The target is a DUF2147 domain-containing protein from Bacteroidota.

Target sequence: MRKISLLVLFIGISFGAFAQSDVTGKWKTIDDETGKEKSIVEIFEKDGKVYGKITKLFRGPDEEQDPICDVCPGDRKNEKIIGMEIIRGMEWDAGDEEYDDGTIMDPKDGKVYDCVLWRDGEELKVRGYVAFFYRTQTWKKVN

Starting minibinder: QELSKEEMEELDEILEKMSNEEQDAVFALVAAGIDLVEIARLVIANAPKMSPEEFIEFLKEYLASQ

Predicted complex (target, then binder):
Amino acid sequence: MRKISLLVLFIGISFGAFAQSDVTGKWKTIDDETGKEKSIVEIFEKDGKVYGKITKLFRGPDEEQDPICDVCPGDRKNEKIIGMEIIRGMEWDAGDEEYDDGTIMDPKDGKVYDCVLWRDGEELKVRGYVAFFYRTQTWKKVN
Amino acid sequence: QELSKEEMEELDEILEKMSNEEQDAVFALVAAGIDLVEIARLVIANAPKMSPEEFIEFLKEYLASQ
């Protein structure tokens, strides 16, 4: 039994390598066109999957501070953008050490993309696909 | 009209190195409804031969010609 404890420690280190990167928490997103802070997205686990909701929008004083999304599909149509789930149903892929098999939606136009996300230090890489084309965004951890 | 495995691998290598501005220009062709295989082959044939700025202008001119 004692020698199994040492073996479990090695297995624990291996599980640490395959255990999720901790993607939960608050992440700051950047508007790619302006280079300015766009939002805060809170990533959380629900029912064994990972989701993300907008908790804050960085808007100018002349902009609507609590906008709705009239172009969003399904259950998100005409809902407030603050509080909206834009990342849904992400699953841990231990083989690639990333989350995949979920989606991300852009509330600006309501378009939904296949999503892959992974953590790289204090950055979160968020990749959206249209067929075999993709774009990767970098989000910063909020402390 | 399908990409070969070799073309998919080439495309992936190119896309990983692209700037956000280059990717935006490619996505403009996608949004315009240009055939995805056509776009992929256009990227493979031209992106390695140009600077990022030249490639963006090439794609804008291509889209305008459609």
């Amino acid at each position: 039994m004692r020698k199994i404890s040492l073996l479990v420690l090695f297995i624990g280190i291996s599980f640490g390598a395959f255990a999720q990167s901790d993607v939960t928490g608050k992440w700051k997103t950047i508007d790619d066109e302006t280079g300015k802070e766009k939002s805060i997205v809170e990533i959380f686990e629900k029912d064994g999957k990972v989701y993300g909701k907008i908790t804050k929008l960085f808007r100018g004083p002349d902009e609507e501070q609590d906008p709705i999304c009239d172009v969003c599909p399904g259950d998100r149509k005409n809902e407030k953008i603050i509080g909206m789930e834009i990342i849904r149903g992400m699953e841990w892929d231990a083989g690639d050490e990333e989350y995949d098999d979920g989606t991300i939606m852009d509330p600006k136009d309501g378009k939904v993309y296949d999503c892959v996300l992974w953590r790289d230090g204090e950055e979160l890489k968020v990749r959206g696909y249209v067929a075999f084309f993709y774009r990767t965004q970098t989000w910063k951890k909020v402390n | 009209q399908e990409l070969s495995k070799e073309e998919m691998e080439e495309l992936d290598e190119i896309l990983e190195k692209m700037s956000n501005e280059e990717q935006d220009a490619v996505f403009a062709l996608v949004a315009a409804g240009i055939d995805l295989v056509e776009i992929a082959r256009l990227v493979i044939a031209n992106a390695p031969k140009m600077s990022p700025e030249e490639f963006i202008e090439f794609l804008k001119e291509y889209l305008a010609s459609q």

All structures and outcomes here are predictions from a structural model, plausible but untested by experiment.

Step 1. The binder's F27, on helix 2, rests against target F133 and Y134, and its A40, on helix 3, against target F132. What do F27->S and A40->V do?

Prediction: The variant is expected to be a much weaker binder, and both edits are dropped. No reliable pose emerges, plausibly because small, polar serine cannot replace a ring among aromatic neighbours, though valine may contribute.

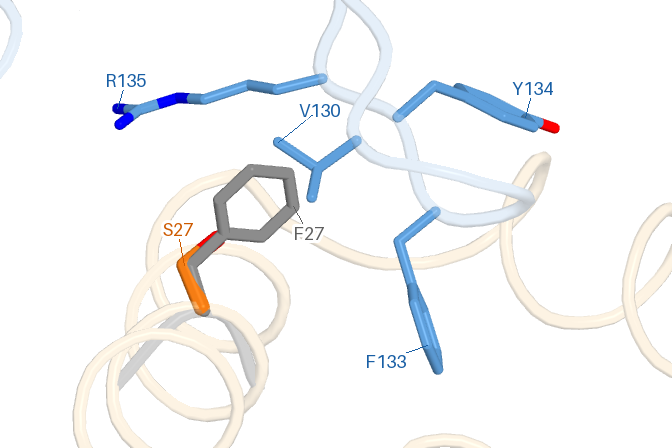
F27->S overlaid on the earlier pose near target V130, F133, Y134 and R135, with the old side chain gray, the new orange and the target blue. Dashes in these pictures mark polar contacts in a single prediction; the text counts only contacts that most of the models share.

Step 2. Binder D12 hydrogen-bonds to target Y134, while I39 and A40 meet target F133 and F132. How do D12->E, I39->Y and A40->M fare?

Prediction: They underperform badly in silico and are discarded. The binder's placement becomes uncertain; larger side chains on helix 3 may crowd the target's phenylalanines.

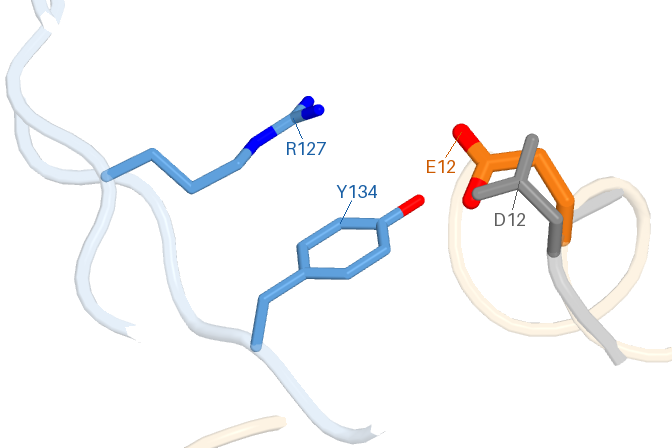
D12->E overlaid on the earlier pose, beside target R127 and Y134.

Step 3. Return to the binder residues lying against target F132, F133 and Y134. What about F27->Y with A40->P?

Prediction: This pair is predicted to bind far worse, so the starting design stands. There is no dependable pose. Burying a hydroxyl could be costly, and proline could distort helix 3.

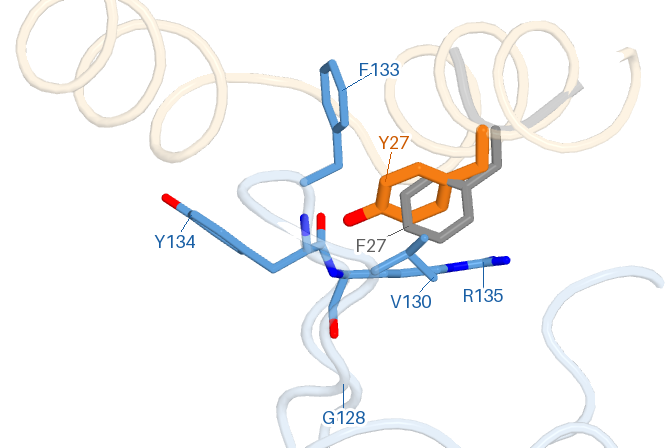
F27->Y overlaid on the earlier pose, near target V130, F133 and Y134.

Step 4. What if F27->M alone replaces the ring touching target F133 and Y134?

Prediction: Expected binding is about the same, and F27 stays. Methionine leans on target V130 instead, suggesting that a flexible, nonpolar chain can partly stand in for the ring.

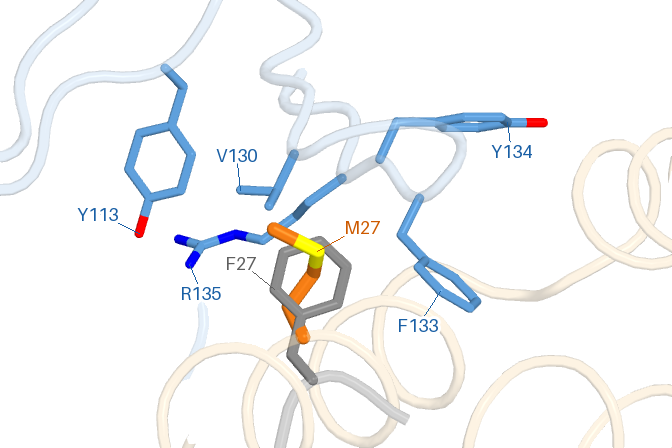
F27->M among target Y113, V130, F133, Y134 and R135.

Step 5. Binder L3, in a loop, touches target F132; on helix 2, Q23 touches target R135 and A31 has no steady partner. What follows from L3->Y, Q23->E and A31->I?

Prediction: The combination outperforms the start in silico and becomes the best design so far. E23 lies against target Y134 and hydrogen-bonds to T136, I31 brushes target K111, Y113 and R135, and Y3 only grazes target F133. Binder M8 and L15 now reach target F132, and L15 gains a backbone hydrogen bond to target Y134. These gains apparently outweigh losing D12's hydrogen bond to target Y134, D24's salt bridge to target R135 and L36's contact with target F132, though no single edit can take the credit.

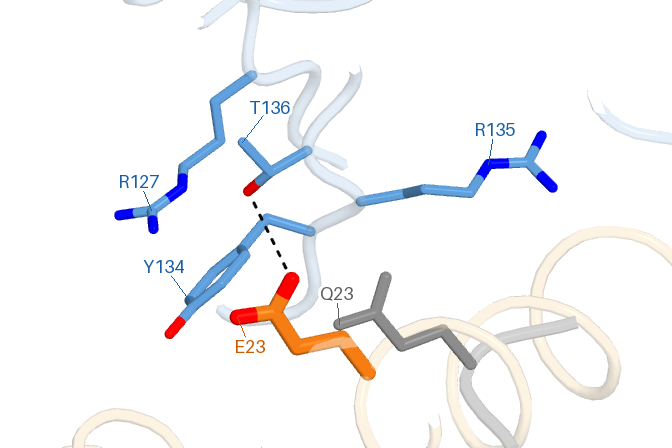
Q23->E beside target R127, Y134, R135 and T136.

Step 6. Binder E23 now engages target Y134 and T136, D24 rests on target R135, and V43 skims target F133. Where do E23->T, D24->Y and V43->P lead?

Prediction: A much weaker binder is expected, with no trustworthy pose, and nothing is kept. Threonine may be too short to reach target T136, and proline, lacking a backbone amide hydrogen, may disrupt helix 3.

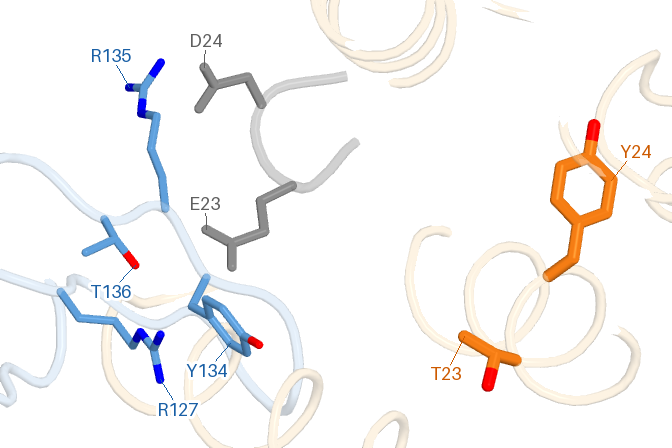
E23->T and D24->Y overlaid on the earlier pose, near target Y134, R135 and T136.

Step 7. Binder V26 sits against target F133, which A40 lightly touches. What happens with V26->T and A40->S?

Prediction: The design is predicted to bind far worse and is set aside. It finds no convincing placement. Both edits bring hydroxyls toward a ring that probably prefers nonpolar company.

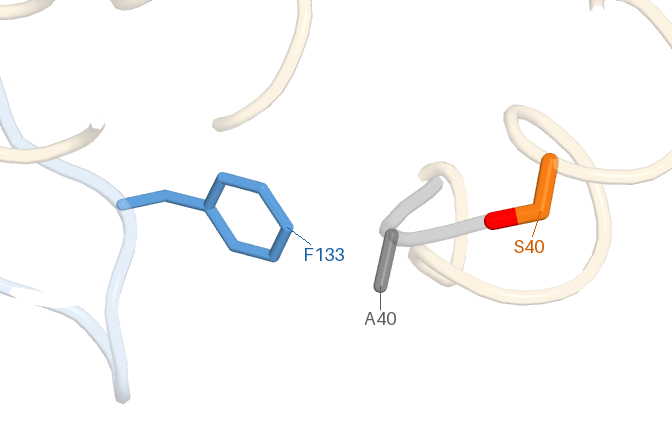
A40->S overlaid on the earlier pose, beside target F133.

Step 8. Binder F27 now contacts target Y113, V130, F133, Y134 and R135. What does F27->S do by itself?

Prediction: It underperforms severely in silico and is rejected. This edit alone leaves the pose unresolved, probably by emptying the middle of the interface.

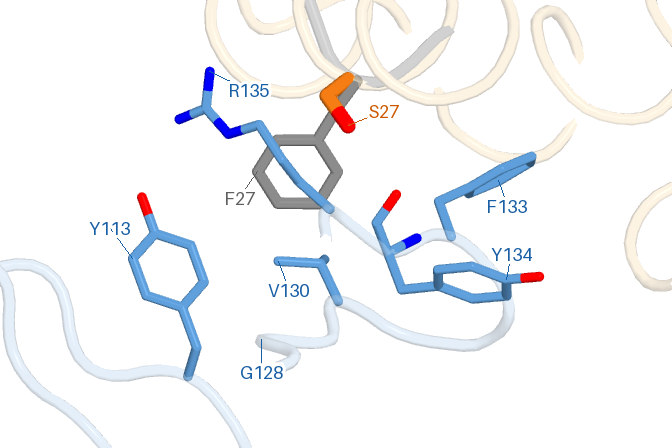
F27->S overlaid on the earlier pose, among target Y113, V130, F133 and Y134.

Step 9. In those same surroundings, how does F27->Y fare alone?

Prediction: Tyrosine is predicted to bind far worse, so phenylalanine remains. No pose is reliable. The only addition is a hydroxyl, which may lack room or a hydrogen-bonding partner.

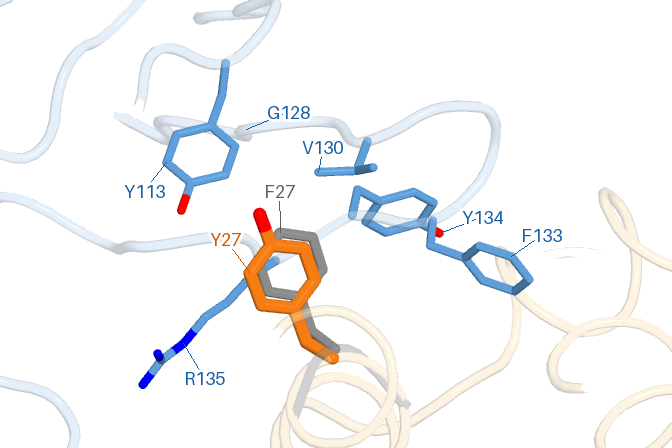
F27->Y among target Y113, V130, F133, Y134 and R135.

Step 10. Binder E23 hydrogen-bonds to target T136, I31 brushes target K111, Y113 and R135, and I39 meets target F133. What comes of E23->K, I31->L and I39->V?

Prediction: This is expected to be a weaker binder and is not kept. K23 hydrogen-bonds to target Y134 instead of T136, and binder L15 loses its backbone bond to Y134. L31 rests on target Y113 with a backbone bond to K111, while V39 still meets target F133. The rearranged hydrogen bonds, or a positive charge near the target's arginines, may be responsible.

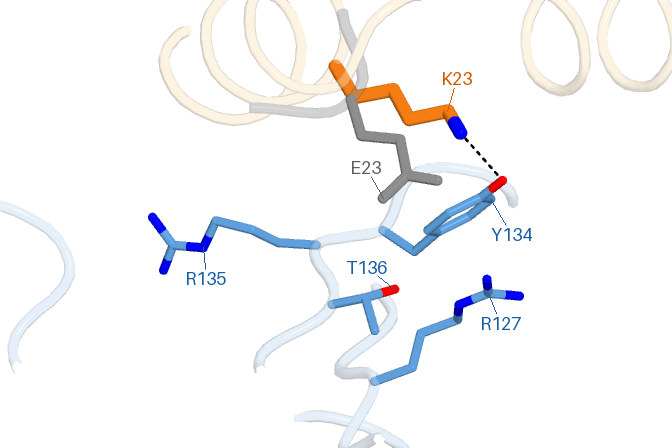
E23->K beside target R127, Y134, R135 and T136.

Step 11. Binder D24 lies against target R135. What if D24->N removes its charge?

Prediction: The variant is predicted to bind better and becomes the best design so far. N24 still touches target R135, and binder N20 gains a hydrogen bond to the backbone of target T136. With the salt bridge already gone, the charge may have offered little, and a neutral amide may let helix 2 settle differently.

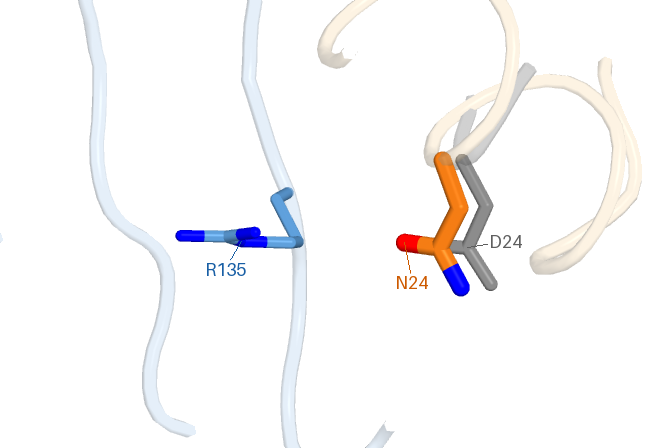
D24->N beside target R135.

Step 12. Binder F27 and L36 both touch target V130 and F133, with F27 also reaching target Y113, Y134 and R135. How about F27->I with L36->K?

Prediction: The pair underperforms heavily in silico, gives no credible pose and is dropped. Branched isoleucine may fit the ring's space poorly, or lysine may bury a charge against nonpolar surface.

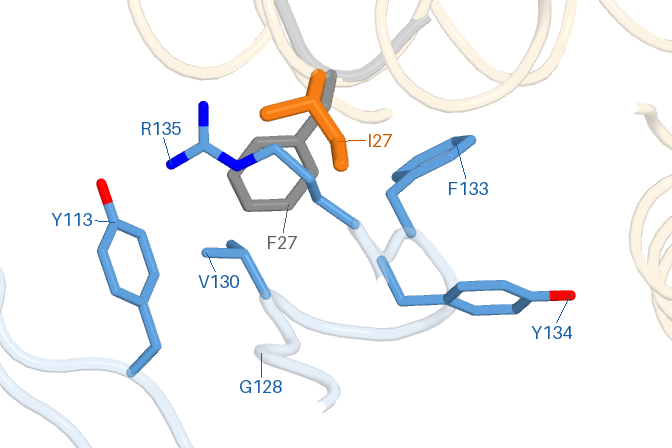
F27->I overlaid on the earlier pose, near target Y113, V130 and F133.

Step 13. Binder F27 retains those neighbours. What does F27->M do with N24 in place?

Prediction: Here it is expected to give a weaker binder, and F27 stays. Methionine keeps the ring's partners except target V130, which binder L36 also loses. N24 leaves target R135, and I31 loses a backbone bond to target K111. New contacts from binder L15 and E23 apparently fail to compensate.

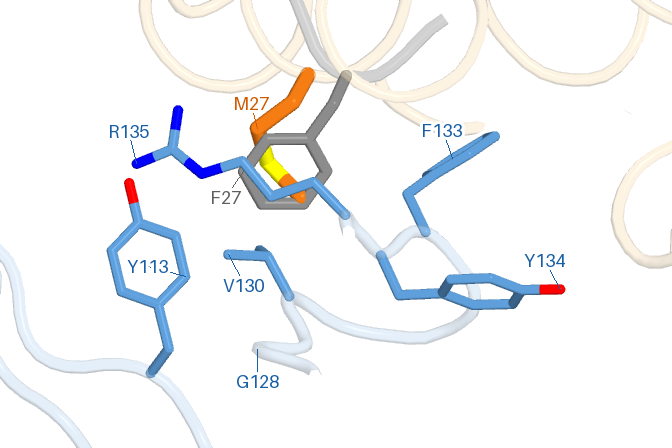
F27->M among target Y113, V130, F133, Y134 and R135.

Step 14. Binder V30, on helix 2, nestles against target V130 and F133. What is the effect of V30->P?

Prediction: Proline is predicted to bind far worse and is discarded. The complex has no settled arrangement, probably because proline disturbs the helix carrying binder V26 and F27.

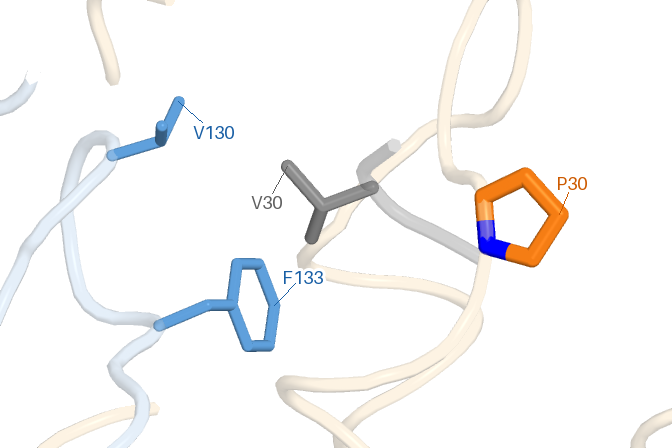
V30->P overlaid on the earlier pose, beside target V130 and F133.

Step 15. Binder Y3 grazes target F133, and L11, on helix 1, contacts target F132 and F133. What do Y3->L and L11->I bring?

Prediction: Together they outperform the best design so far in silico and are carried forward. L3, I11 and binder A40 all lie against target F132. A snugger aliphatic enclosure of that ring is a plausible reason, though the edits' shares are unknown.

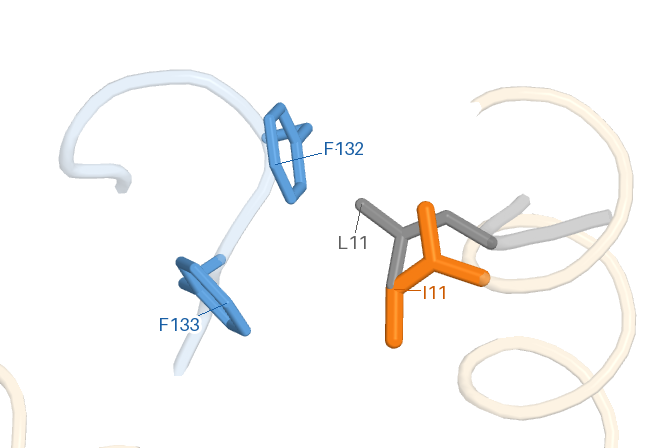
L11->I beside target F132 and F133.

Step 16. Binder F27 still spans target Y113, V130, F133, Y134 and R135. How does F27->M fare in this background?

Prediction: It performs about equally in silico and is not adopted. Contact with target V130 disappears, as do hydrogen bonds to target T136 and K111. Binder L15 gains contact with target Y134, and E23 with target R135. The contacts do not explain why this outcome differs from step 13.

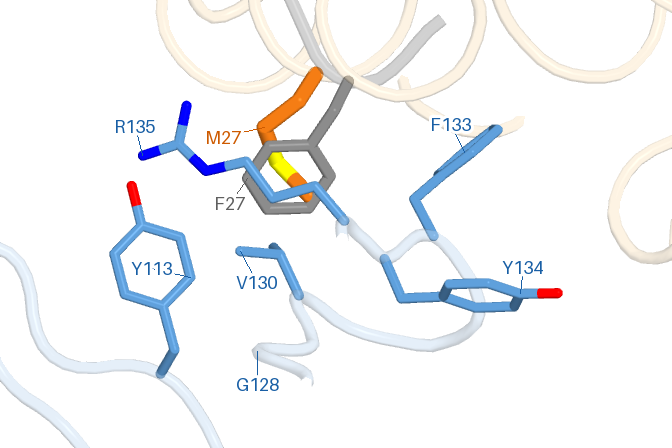
F27->M near target Y113, V130, F133, Y134 and R135.

Step 17. Binder D12 only skims target F132, while I39 rests on target F133. What results from D12->K and I39->V?

Prediction: The variant is expected to be a stronger binder and becomes the best design so far. K12 and V39 touch the same partners as before, so the contacts leave the gain unexplained. I39->V also appears in step 10, a reminder that a group's outcome need not describe each edit.

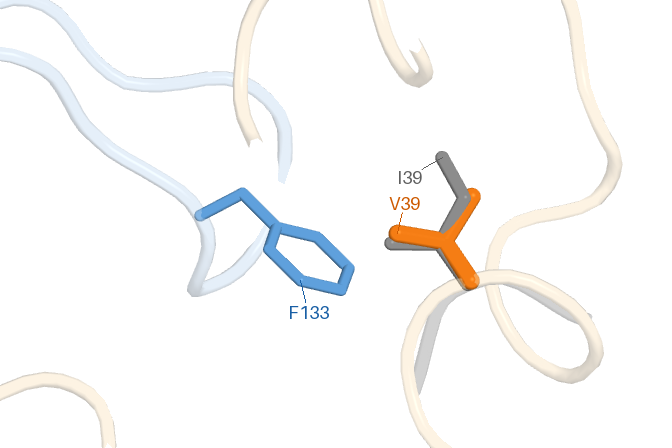
I39->V beside target F133.

Step 18. Binder E21, on helix 2, has no steady target contact, and V39 meets target F133. What about E21->G with V39->I?

Prediction: The pair is predicted to bind far worse, with no reliable pose, and is dropped. Since earlier designs accommodate I39, suspicion falls on glycine, whose flexibility can destabilize a helix, but neither edit is tested alone.

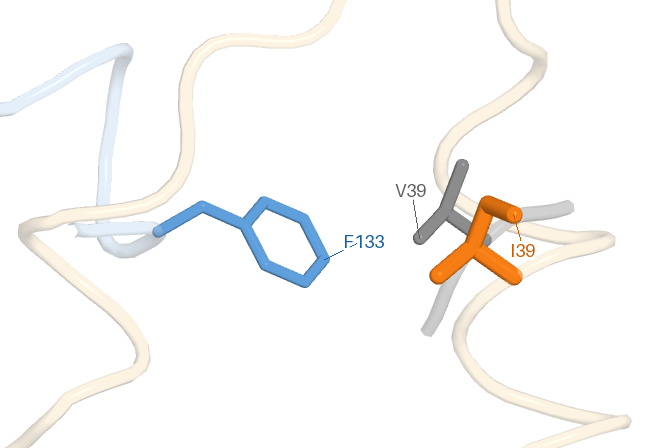
V39->I overlaid on the earlier pose, beside target F133.

The best design overall comes from step 17 and is predicted to bind far better than the start. It carries L11->I, D12->K, Q23->E, D24->N, A31->I and I39->V.

Final sequence: QELSKEEMEEIKEILEKMSNEEENAVFALVIAGIDLVEVARLVIANAPKMSPEEFIEFLKEYLASQ

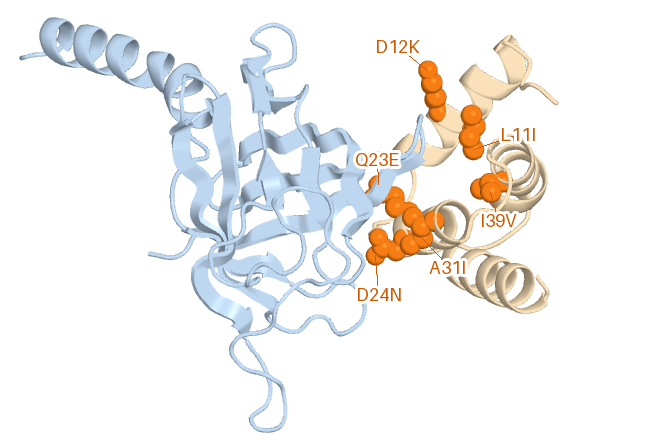
The final complex, with the target pale blue, the binder pale orange and side chains that differ from the start as orange spheres.

What, then, does this target want? The predictions favor nonpolar cover for its F132 and F133: binder L3, M8, I11 and a small A40 around the former, and L15, V26, V30, L36 and V39 around the latter. At binder position 27 they favor phenylalanine, which reaches target Y113, Y129, V130, F133, Y134 and R135; methionine at best matches it.

Around that core, the favored design uses hydrogen bonds: binder N20 and E23 to target T136, and backbone bonds from L15 to target Y134 and from I31 to target K111. Neutral asparagine is preferred to aspartate at binder position 24.

The predictions disfavor serine or tyrosine at binder position 27 and proline at 30. Less certainly, because those edits come in groups, they also argue against proline or glycine elsewhere in the helices, bulky residues at 39 and 40, and polar or charged side chains facing target F133.